The target is a histidine kinase-like protein from Mucilaginibacter.

Target sequence: MPGKVFSQFVLPNTQQGMVNSLKEIRGFINDFLPEHAASEDLNYKVEIVITELITNALKHVKNADSFIRIYLDNNYLTIEKTDFGAQFNPNGFANIFKQQPGYKILLSYDELHSLYAYLESNNVVRFVCEAKRNRNKIDINGVGEHFGMVIISRSAESFTYHYDAASGLNRFNVRMKLSA

Starting minibinder: MIKLGDLSEEELKNLKELLKDFLGDKFEIVEIERDKEDPDKLTVKVKDADGEIAYFFIKRSEILKFPVFLN

Folding the sequences together gives this model.
């Protein structure tokens, strides 16, 4: 089936609903992934991304559904999670939207990498995992959370967040480039 | 095969709003097909602004559950 393929999924906020939704989403992607893009590496990254988005919804969107949108063409697989939970705001992160584009905050780090958020435009934040310049020391006072976001940032071409204050909608968007 | 008239006015409106989110304002719903084994599963064949075919997969029971975005 050539061309563009889309689907949307309701993501119930329960463990069993999460398992069921993960199964449906994996099945959909497997059915429509272009033959040239099929690889174990891509399948592994897709599973990690979907699992981390679903797990994040279970932890942070209590007593309400989240929604997963899948867009797939020959060049990109896009996975988008939306929800009406509280605005994403770890350690005052939401203050980034008061700054000018290019403003950067540190969200998390490990021994080799740091996770940053960059204000890309007035309403959109991009998450980027960067290699540490000083691998000999670890800042014991740093932020060590958001393991799922680090994994997503390392697996995807693009990982962004947008908050629509008018509707209260959170939107996490992950785009993965499909190899030729 | 299901006709557009088989969807309620509210279902059709929401379906079109969801399609706008993927395709923009210019598209044409060509047909809607119901899965042989699960009548809740729909395949919506759409022609985009460039005349290219796209396929939207959605459960009829969930059309009204998805948020309609305000922008």
């Amino acid at each position: 089936m050539p061309g563009k393929v889309f689907s949307q999924f309701v993501l119930p906020n329960t463990q069993q609903g999460m398992v069921n939704s993960l199964k449906e989403i994996r099945g959909f992607i497997n059915d429509f992934l272009p033959e040239h893009a099929a690889s174990e590496d891509l399948n592994y990254k897709v599973e990690i991304v979907i699992t981390e988005l679903i797990t994040n919804a279970l932890k942070h969107v209590k007593n309400a559904d989240s929604f997963i949108r899948i867009y797939l063409d020959n060049n990109y697989l896009t996975i988008e999670k939306t929800d009406f939970g509280a605005q994403f705001n770890p350690n005052g992160f939401a203050n980034i939207f008061k700054q000018q584009p290019g403003y950067k905050i540190l969200l998390s780090y490990d021994e080799l990498h740091s996770l940053y958020a960059y204000l890309e435009s007035n309403n959109v934040v991009r998450f980027v995992c960067e290699a540490k310049r000083n691998r000999n020391k670890i800042d014991i006072n740093g932020v060590g959370e958001h393991f799922g976001m680090v994994i997503i940032s390392r697996s995807a071409e693009s990982f962004t967040y947008h908050y629509d204050a008018a509707s209260g909608l959170n939107r996490f968007n992950v785009r993965m480039k499909l190899s030729a | 095969m299901i006709k557009l008239g088989d969807l309620s006015e509210e279902e059709l409106k929401n379906l079109k709003e969801l399609l706008k989110d993927f395709l923009g304002d210019k598209f044409e719903i060509v047909e809607i097909e119901r899965d042989k084994e699960d009548p809740d599963k729909l395949t919506v064949k759409v022609k985009d602004a460039d005349g290219e075919i796209a396929y939207f997969f959605i459960k009829r029971s969930e059309i009204l559950k998805f948020p309609v975005f305000l922008n």

Nothing was measured in the lab: every structure and effect described here is a computational prediction.

## Round 1: F57W/K65E

F57W/K65E was predicted to bind worse than the starting design. In the binder's third strand, Phe57 had hydrogen-bonded through its backbone to target Phe6 and Ser7, while its ring met Val5, Phe28 and Phe32. Trp57 reached Phe9 but lost Val5 and the Ser7 bond, so the larger ring may have fitted poorly. In the binder's second helix, Glu65 only grazed target Val10, where Lys65 had rested. Neither edit was kept.

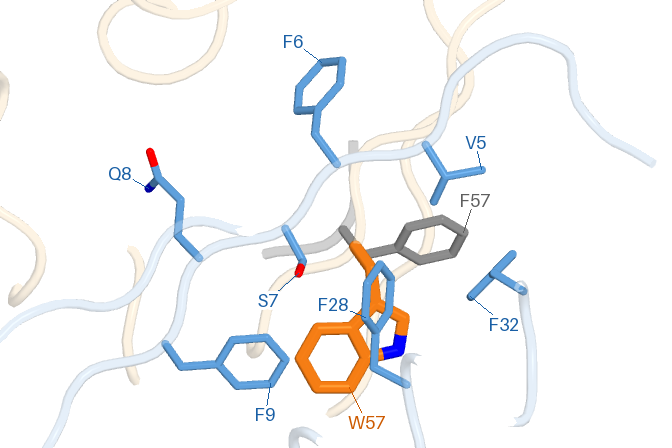
F57W among target Val5, Phe6, Ser7, Phe9, Phe28 and Phe32, with the old side chain gray, the new one orange and target residues blue. In every panel, a dashed line is a polar contact in that particular model; a bond that most other predictions lack is treated as absent in the text.

## Round 2: L18Y/F69T

L18Y/F69T greatly underperformed the starting design in silico, and no reliable complex emerged. Leu18, in the binder's first helix, had only brushed target Gln8, while Phe69, in the terminal loop, had lain against target Leu169. A small polar threonine would offer that leucine less nonpolar surface, but the cause remained uncertain.

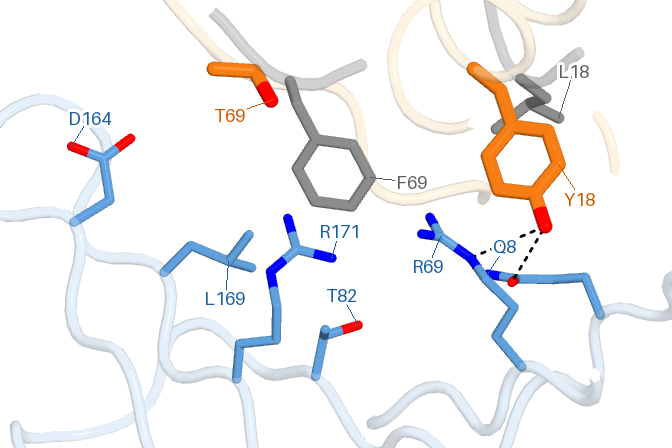
F69T and L18Y with target Gln8, Arg69, Leu169 and Arg171.

## Round 3: F22M/F57V/I58Q

With F22M/F57V/I58Q, predicted binding was improved. In the binder's first helix, Met22 retained the contacts of Phe22 with target Phe6, Arg69 and Tyr71, giving up Gln8. Val57, a residue well suited to strands, preserved both backbone bonds and still reached target Phe28 and Phe32, though not Val5.

Binder Ile58 had made no lasting contact, whereas Gln58 lay against target Gln8 and hydrogen-bonded to it. Glutamine amides can both donate and accept hydrogen bonds, making this a plausible gain, although no edit was tested alone. All three were carried forward as the running best.

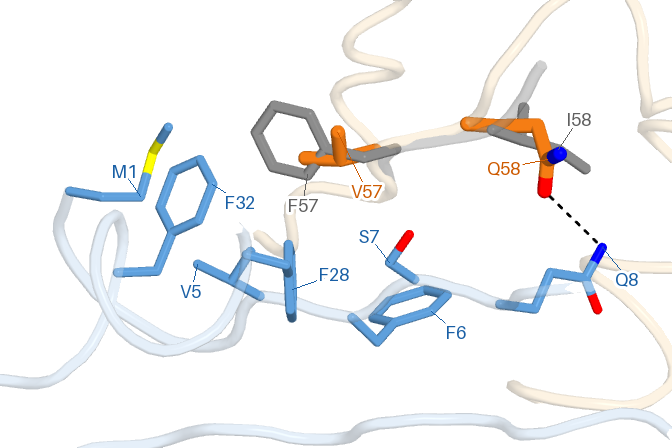
F57V and I58Q with target Phe6, Ser7, Gln8, Phe28 and Phe32.

## Round 4: M22A/F56L

M22A/F56L outperformed the running best in silico. Even with just a methyl group, binder Ala22 still touched target Phe6, Arg69 and Tyr71. On the third strand, Leu56 kept target Phe6 and Gln8 but dropped Ser7.

Binder Asp21, already paired with target Arg69, gained a salt bridge to Arg171, while also approaching the like charge of Glu80. The smaller side chains may have let the first helix settle closer to the target's sheet. Both edits joined the running best.

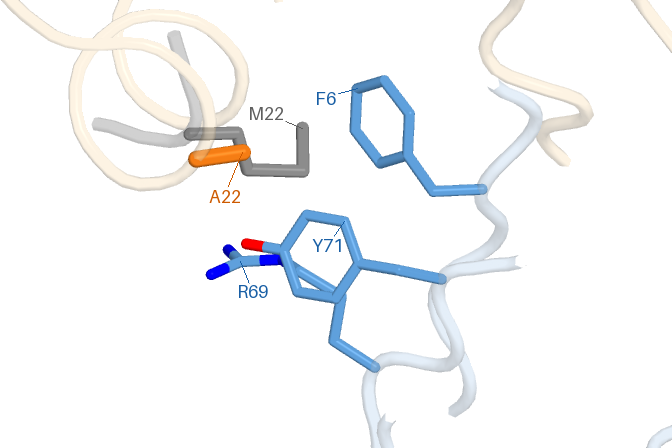
M22A beside target Phe6, Arg69 and Tyr71.

## Round 5: L18M/D21K/K65V

L18M/D21K/K65V was predicted to diminish binding sharply, and the binder could not be placed with confidence. Lys21 put a positive charge where aspartate had bridged target Arg69 and Arg171, so repulsion was a likely contributor. The other edits replaced the binder's Leu18, which had touched target Gln8, and Lys65, which had touched Val10.

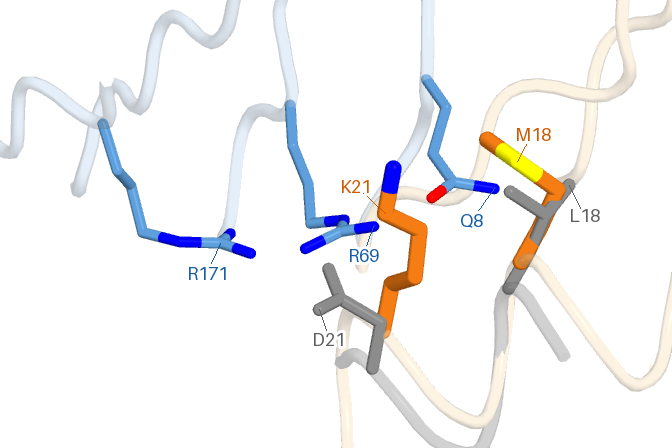
D21K and L18M laid onto the earlier pose, with target Gln8, Arg69 and Arg171.

## Round 6: L18N/E62Y

Predicted binding was much reduced by L18N/E62Y. Binder Leu18 had met target Gln8, and Glu62, in the second helix, had met Val10, but neither replacement held a steady contact. The binder shifted, separating its Leu56 from target Gln8, Val57 from Phe28 and Lys65 from Val10. Any benefit from removing the negative charge near target Glu24 was apparently outweighed.

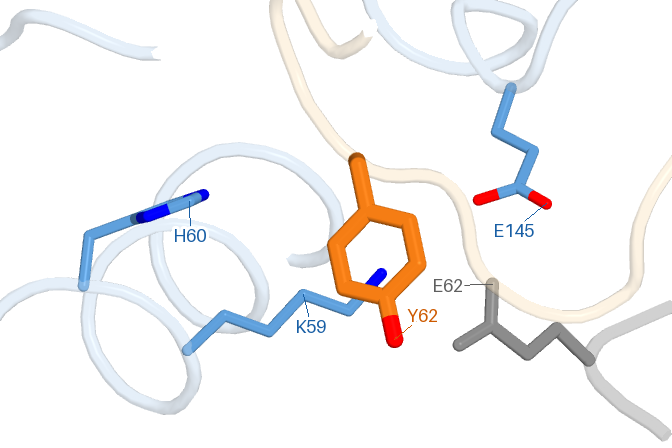
E62Y with the old binder laid onto the new pose, alongside target Lys59, His60 and Glu145.

## Round 7: Y55M/L56V

Y55M/L56V underperformed the running best in silico. In the binder's third strand, Met55 retained the tyrosine's backbone bonds to target Lys4 and Phe6 and its contact with Val5, and added Pro2 and Phe32. Val56 still touched target Phe6 but no longer Gln8. Valine may have been too short to span both, or the flexible methionine a poor substitute for a rigid ring.

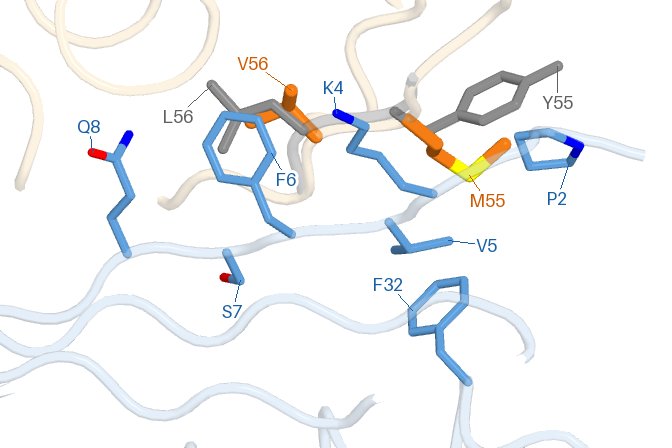
Y55M and L56V with target Pro2, Lys4, Val5, Phe6, Gln8 and Phe32.

## Round 8: K65I/F69L

K65I/F69L was predicted to bind far worse, with no dependable arrangement of the two chains. In the running best, binder Lys65 lay against target Val10 and Phe69 against Phe84. Both replacements were nonpolar and might have served those partners, so the earlier contacts did not explain the drop.

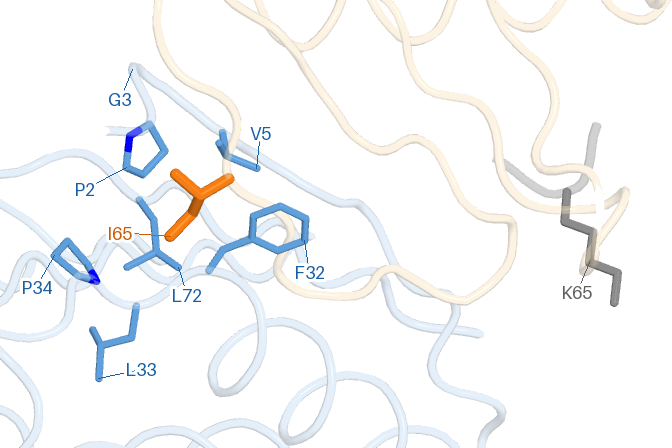
K65I laid onto the earlier pose, with target Pro2, Val5, Phe32 and Leu33.

## Round 9: D48E/E62Y/K65Q

For D48E/E62Y/K65Q, predicted binding fell steeply and the binder's position was unresolved. Asp48, in its second strand, had no stable partner in the running best, but Glu62 and Lys65 both touched target Val10. Changing them together may have disturbed how the second helix sat there.

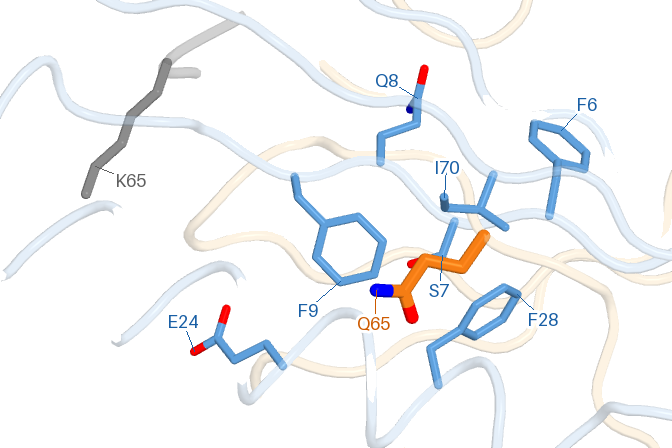
K65Q laid onto the earlier pose, with target Phe6, Gln8, Phe9, Glu24 and Phe28.

## Round 10: D21H/Q58K

D21H/Q58K was predicted to bind much worse than the running best. Binder His21 touched target Arg69 but made neither of the aspartate's salt bridges, as expected for a mostly neutral side chain. Lys58 stayed against target Gln8 without the glutamine's hydrogen bond. Binder Ala22 also lost target Arg69 and Tyr71, and Leu56 lost Gln8, suggesting that the polar pairs had helped seat their neighbours.

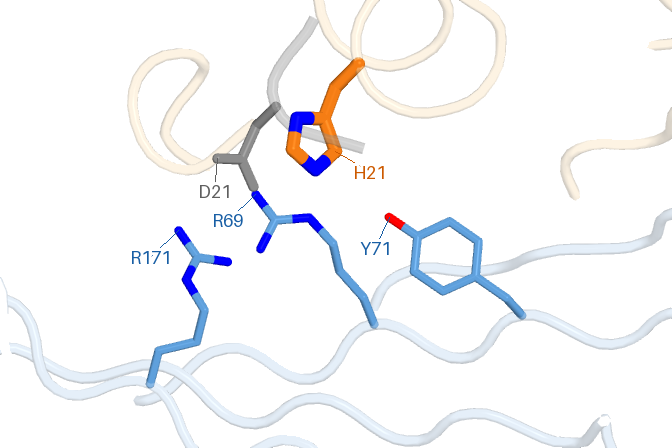
D21H beside target Arg69, Tyr71 and Arg171.

## Round 11: Y55L/K65W

Y55L/K65W fell far short of the running best in silico and yielded no trustworthy binding mode. Leucine could in principle keep the backbone bonds of binder Tyr55, but would cover target Val5 differently. Tryptophan brought considerable bulk to the site where binder Lys65 had met target Val10. Either could have been responsible.

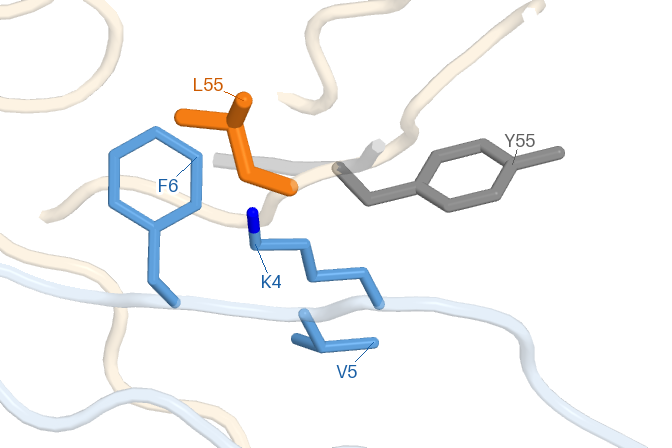
Y55L laid onto the earlier pose, with target Lys4, Val5 and Phe6.

## Round 12: A22F/V57I

Predicted binding was reduced with A22F/V57I. Binder Ile57 reproduced the valine's contacts, and Phe22 added target Ser7 to those of the alanine. Binder Gln58 and Glu62 also gained hydrogen bonds to the target backbone at Gln8 and Val10, respectively.

However, binder Asp21 lost its bridge to target Arg171, and Leu56 lost Gln8. This fitted the idea that a bulky residue at 22 hinders the neighbouring salt bridge, although the isoleucine could not be excluded as a cause.

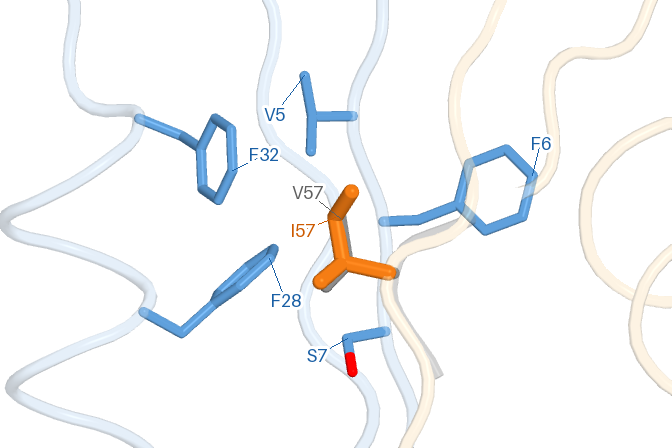
V57I among target Val5, Phe6, Ser7, Phe28 and Phe32.

## Round 13: L18K/A22E/F69L

L18K/A22E/F69L was predicted to diminish binding substantially. Binder Glu22 formed a salt bridge with target Arg69 but lost Tyr71, and Lys18 kept Gln8 while bringing a positive charge close to that same arginine. Binder Asp21 lost target Arg171, and Leu56 lost Gln8.

In the binder's terminal loop, Leu69 kept target Phe84 and added Leu169, while Leu70 reached Arg69 and Thr82. These additions apparently could not offset the disturbance around the first helix.

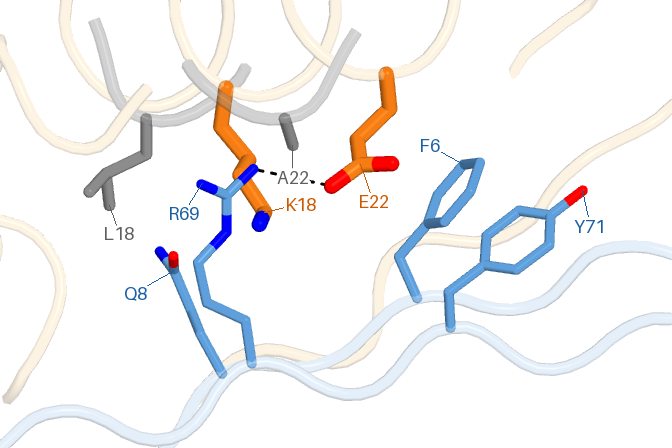
A22E and L18K with target Phe6, Gln8, Arg69 and Tyr71.

## Round 14: A22L/L23Q/F69L

A22L/L23Q/F69L was predicted to bind worse than the running best. Binder Leu22 touched target Phe6 and Tyr71 but no longer Arg69, and Leu56 again lost Gln8. Binder Gln23 stayed against target Phe6, and Leu69 against Phe84. Asp21 kept both salt bridges, so their loss could not explain this result. Extra bulk at 22, or a polar amide replacing leucine against an aromatic ring, may have mattered instead.

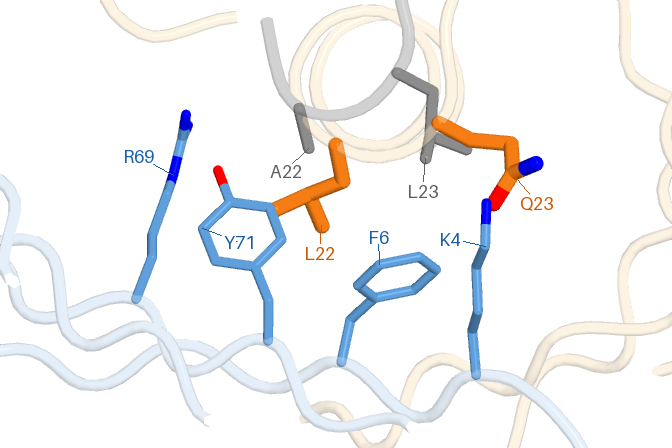
A22L and L23Q with target Lys4, Phe6, Arg69 and Tyr71.

## Round 15: Y55D/F66E

With Y55D/F66E, predicted binding dropped sharply and no credible complex formed in the model. Binder Tyr55 had covered target Val5, and Phe66, in the loop after the second helix, had nestled among target Gln8, Phe9, Val10 and Phe67. Carboxylates are costly to bury and probably suited neither largely nonpolar site.

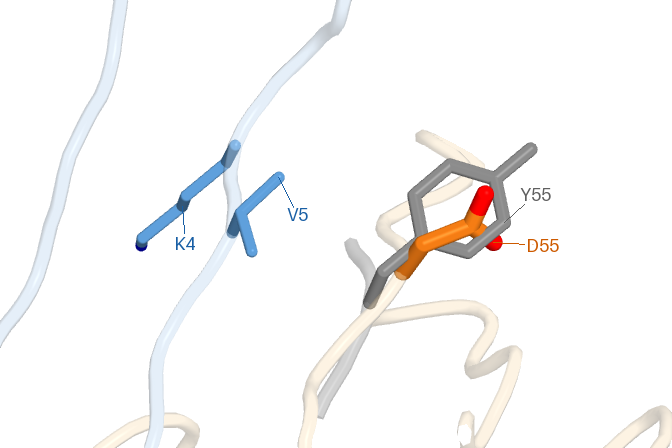
Y55D laid onto the earlier pose, with target Lys4 and Val5.

## Round 16: L18F/L56D/V57I

L18F/L56D/V57I strongly underperformed in silico, leaving the binder's placement uncertain. Isoleucine at 57 had preserved its local contacts in round 12, which made the other edits likelier causes. Binder Asp56 put a charge where leucine had met target Phe6 and Gln8, and Phe18 added bulk beside Gln8.

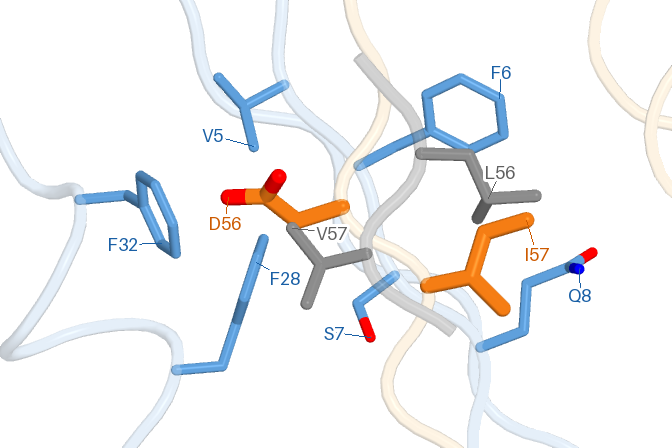
V57I and L56D laid onto the earlier pose, with target Phe6, Gln8, Phe28 and Phe32.

## Round 17: L56Y/Q58K

L56Y/Q58K was predicted to bind far worse. Binder Tyr56 touched target Phe6, Ser7 and Gln8, as the original phenylalanine had, and Lys58 hydrogen-bonded to the backbone of Gln8. Binder Asp21 lost target Arg171, and Ala22 lost Tyr71. Since position 22 was unchanged, a ring at 56 may itself have hindered the seating of the first helix, though the lysine could also have contributed.

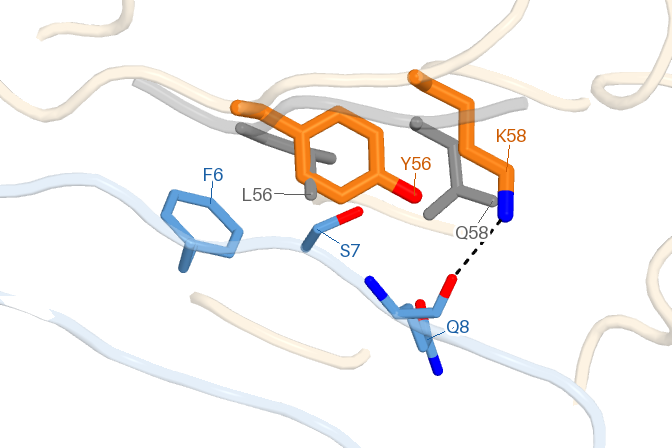
L56Y and Q58K beside target Phe6, Ser7 and Gln8.

## What the predictions favor

The best design came from round 4. It differed from the start by F22A/F56L/F57V/I58Q and was predicted to bind far better, with a confidently modelled interface.

Final sequence: MIKLGDLSEEELKNLKELLKDALGDKFEIVEIERDKEDPDKLTVKVKDADGEIAYLVQKRSEILKFPVFLN

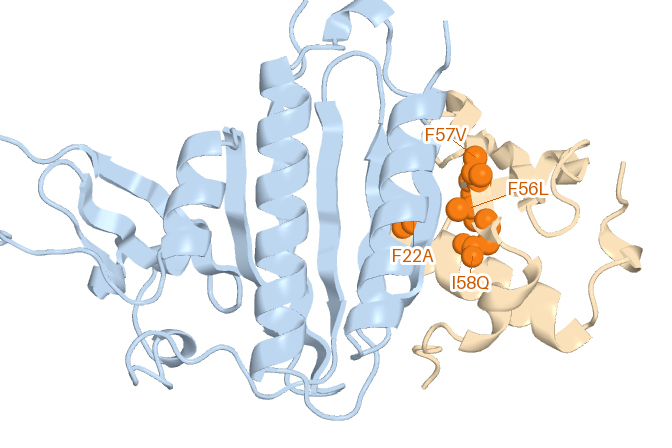
The final complex, with the target pale blue, the binder pale orange and side chains that differ from the start shown as orange spheres.

Because edits always came in groups, preferences at single positions remain inferences. The predictions favored a binder strand paired with the target's Lys4 to Ser7 through the backbones of residues 55 and 57. Its preferred side chains were tyrosine at 55 against Val5, leucine at 56 across Phe6 and Gln8, a compact valine at 57 against Phe28 and Phe32, and glutamine at 58 to hydrogen-bond with Gln8.

On the binder's first helix, they favored an acid at 21 for target Arg69 and Arg171, a small alanine at 22 near Tyr71, and leucines at 18 and 23 against Gln8 and Phe6. Elsewhere, the best design had binder Glu62 and Lys65 against target Val10, and Phe66, Pro67 and Phe69 over the nonpolar surface that includes target Phe9, Phe67 and Phe84. Binder Lys41 and Lys59 formed salt bridges with target Asp31 and Glu24, though neither was varied.

The predictions argued against added bulk at 22, 56 and 57, positive charge near the target's arginines, and acids on its nonpolar patches. Every variant that replaced binder Leu18, Lys65 or Phe69 also fared worse in silico. Extra contacts alone were a poor guide, since several variants gained them while predicted binding fell.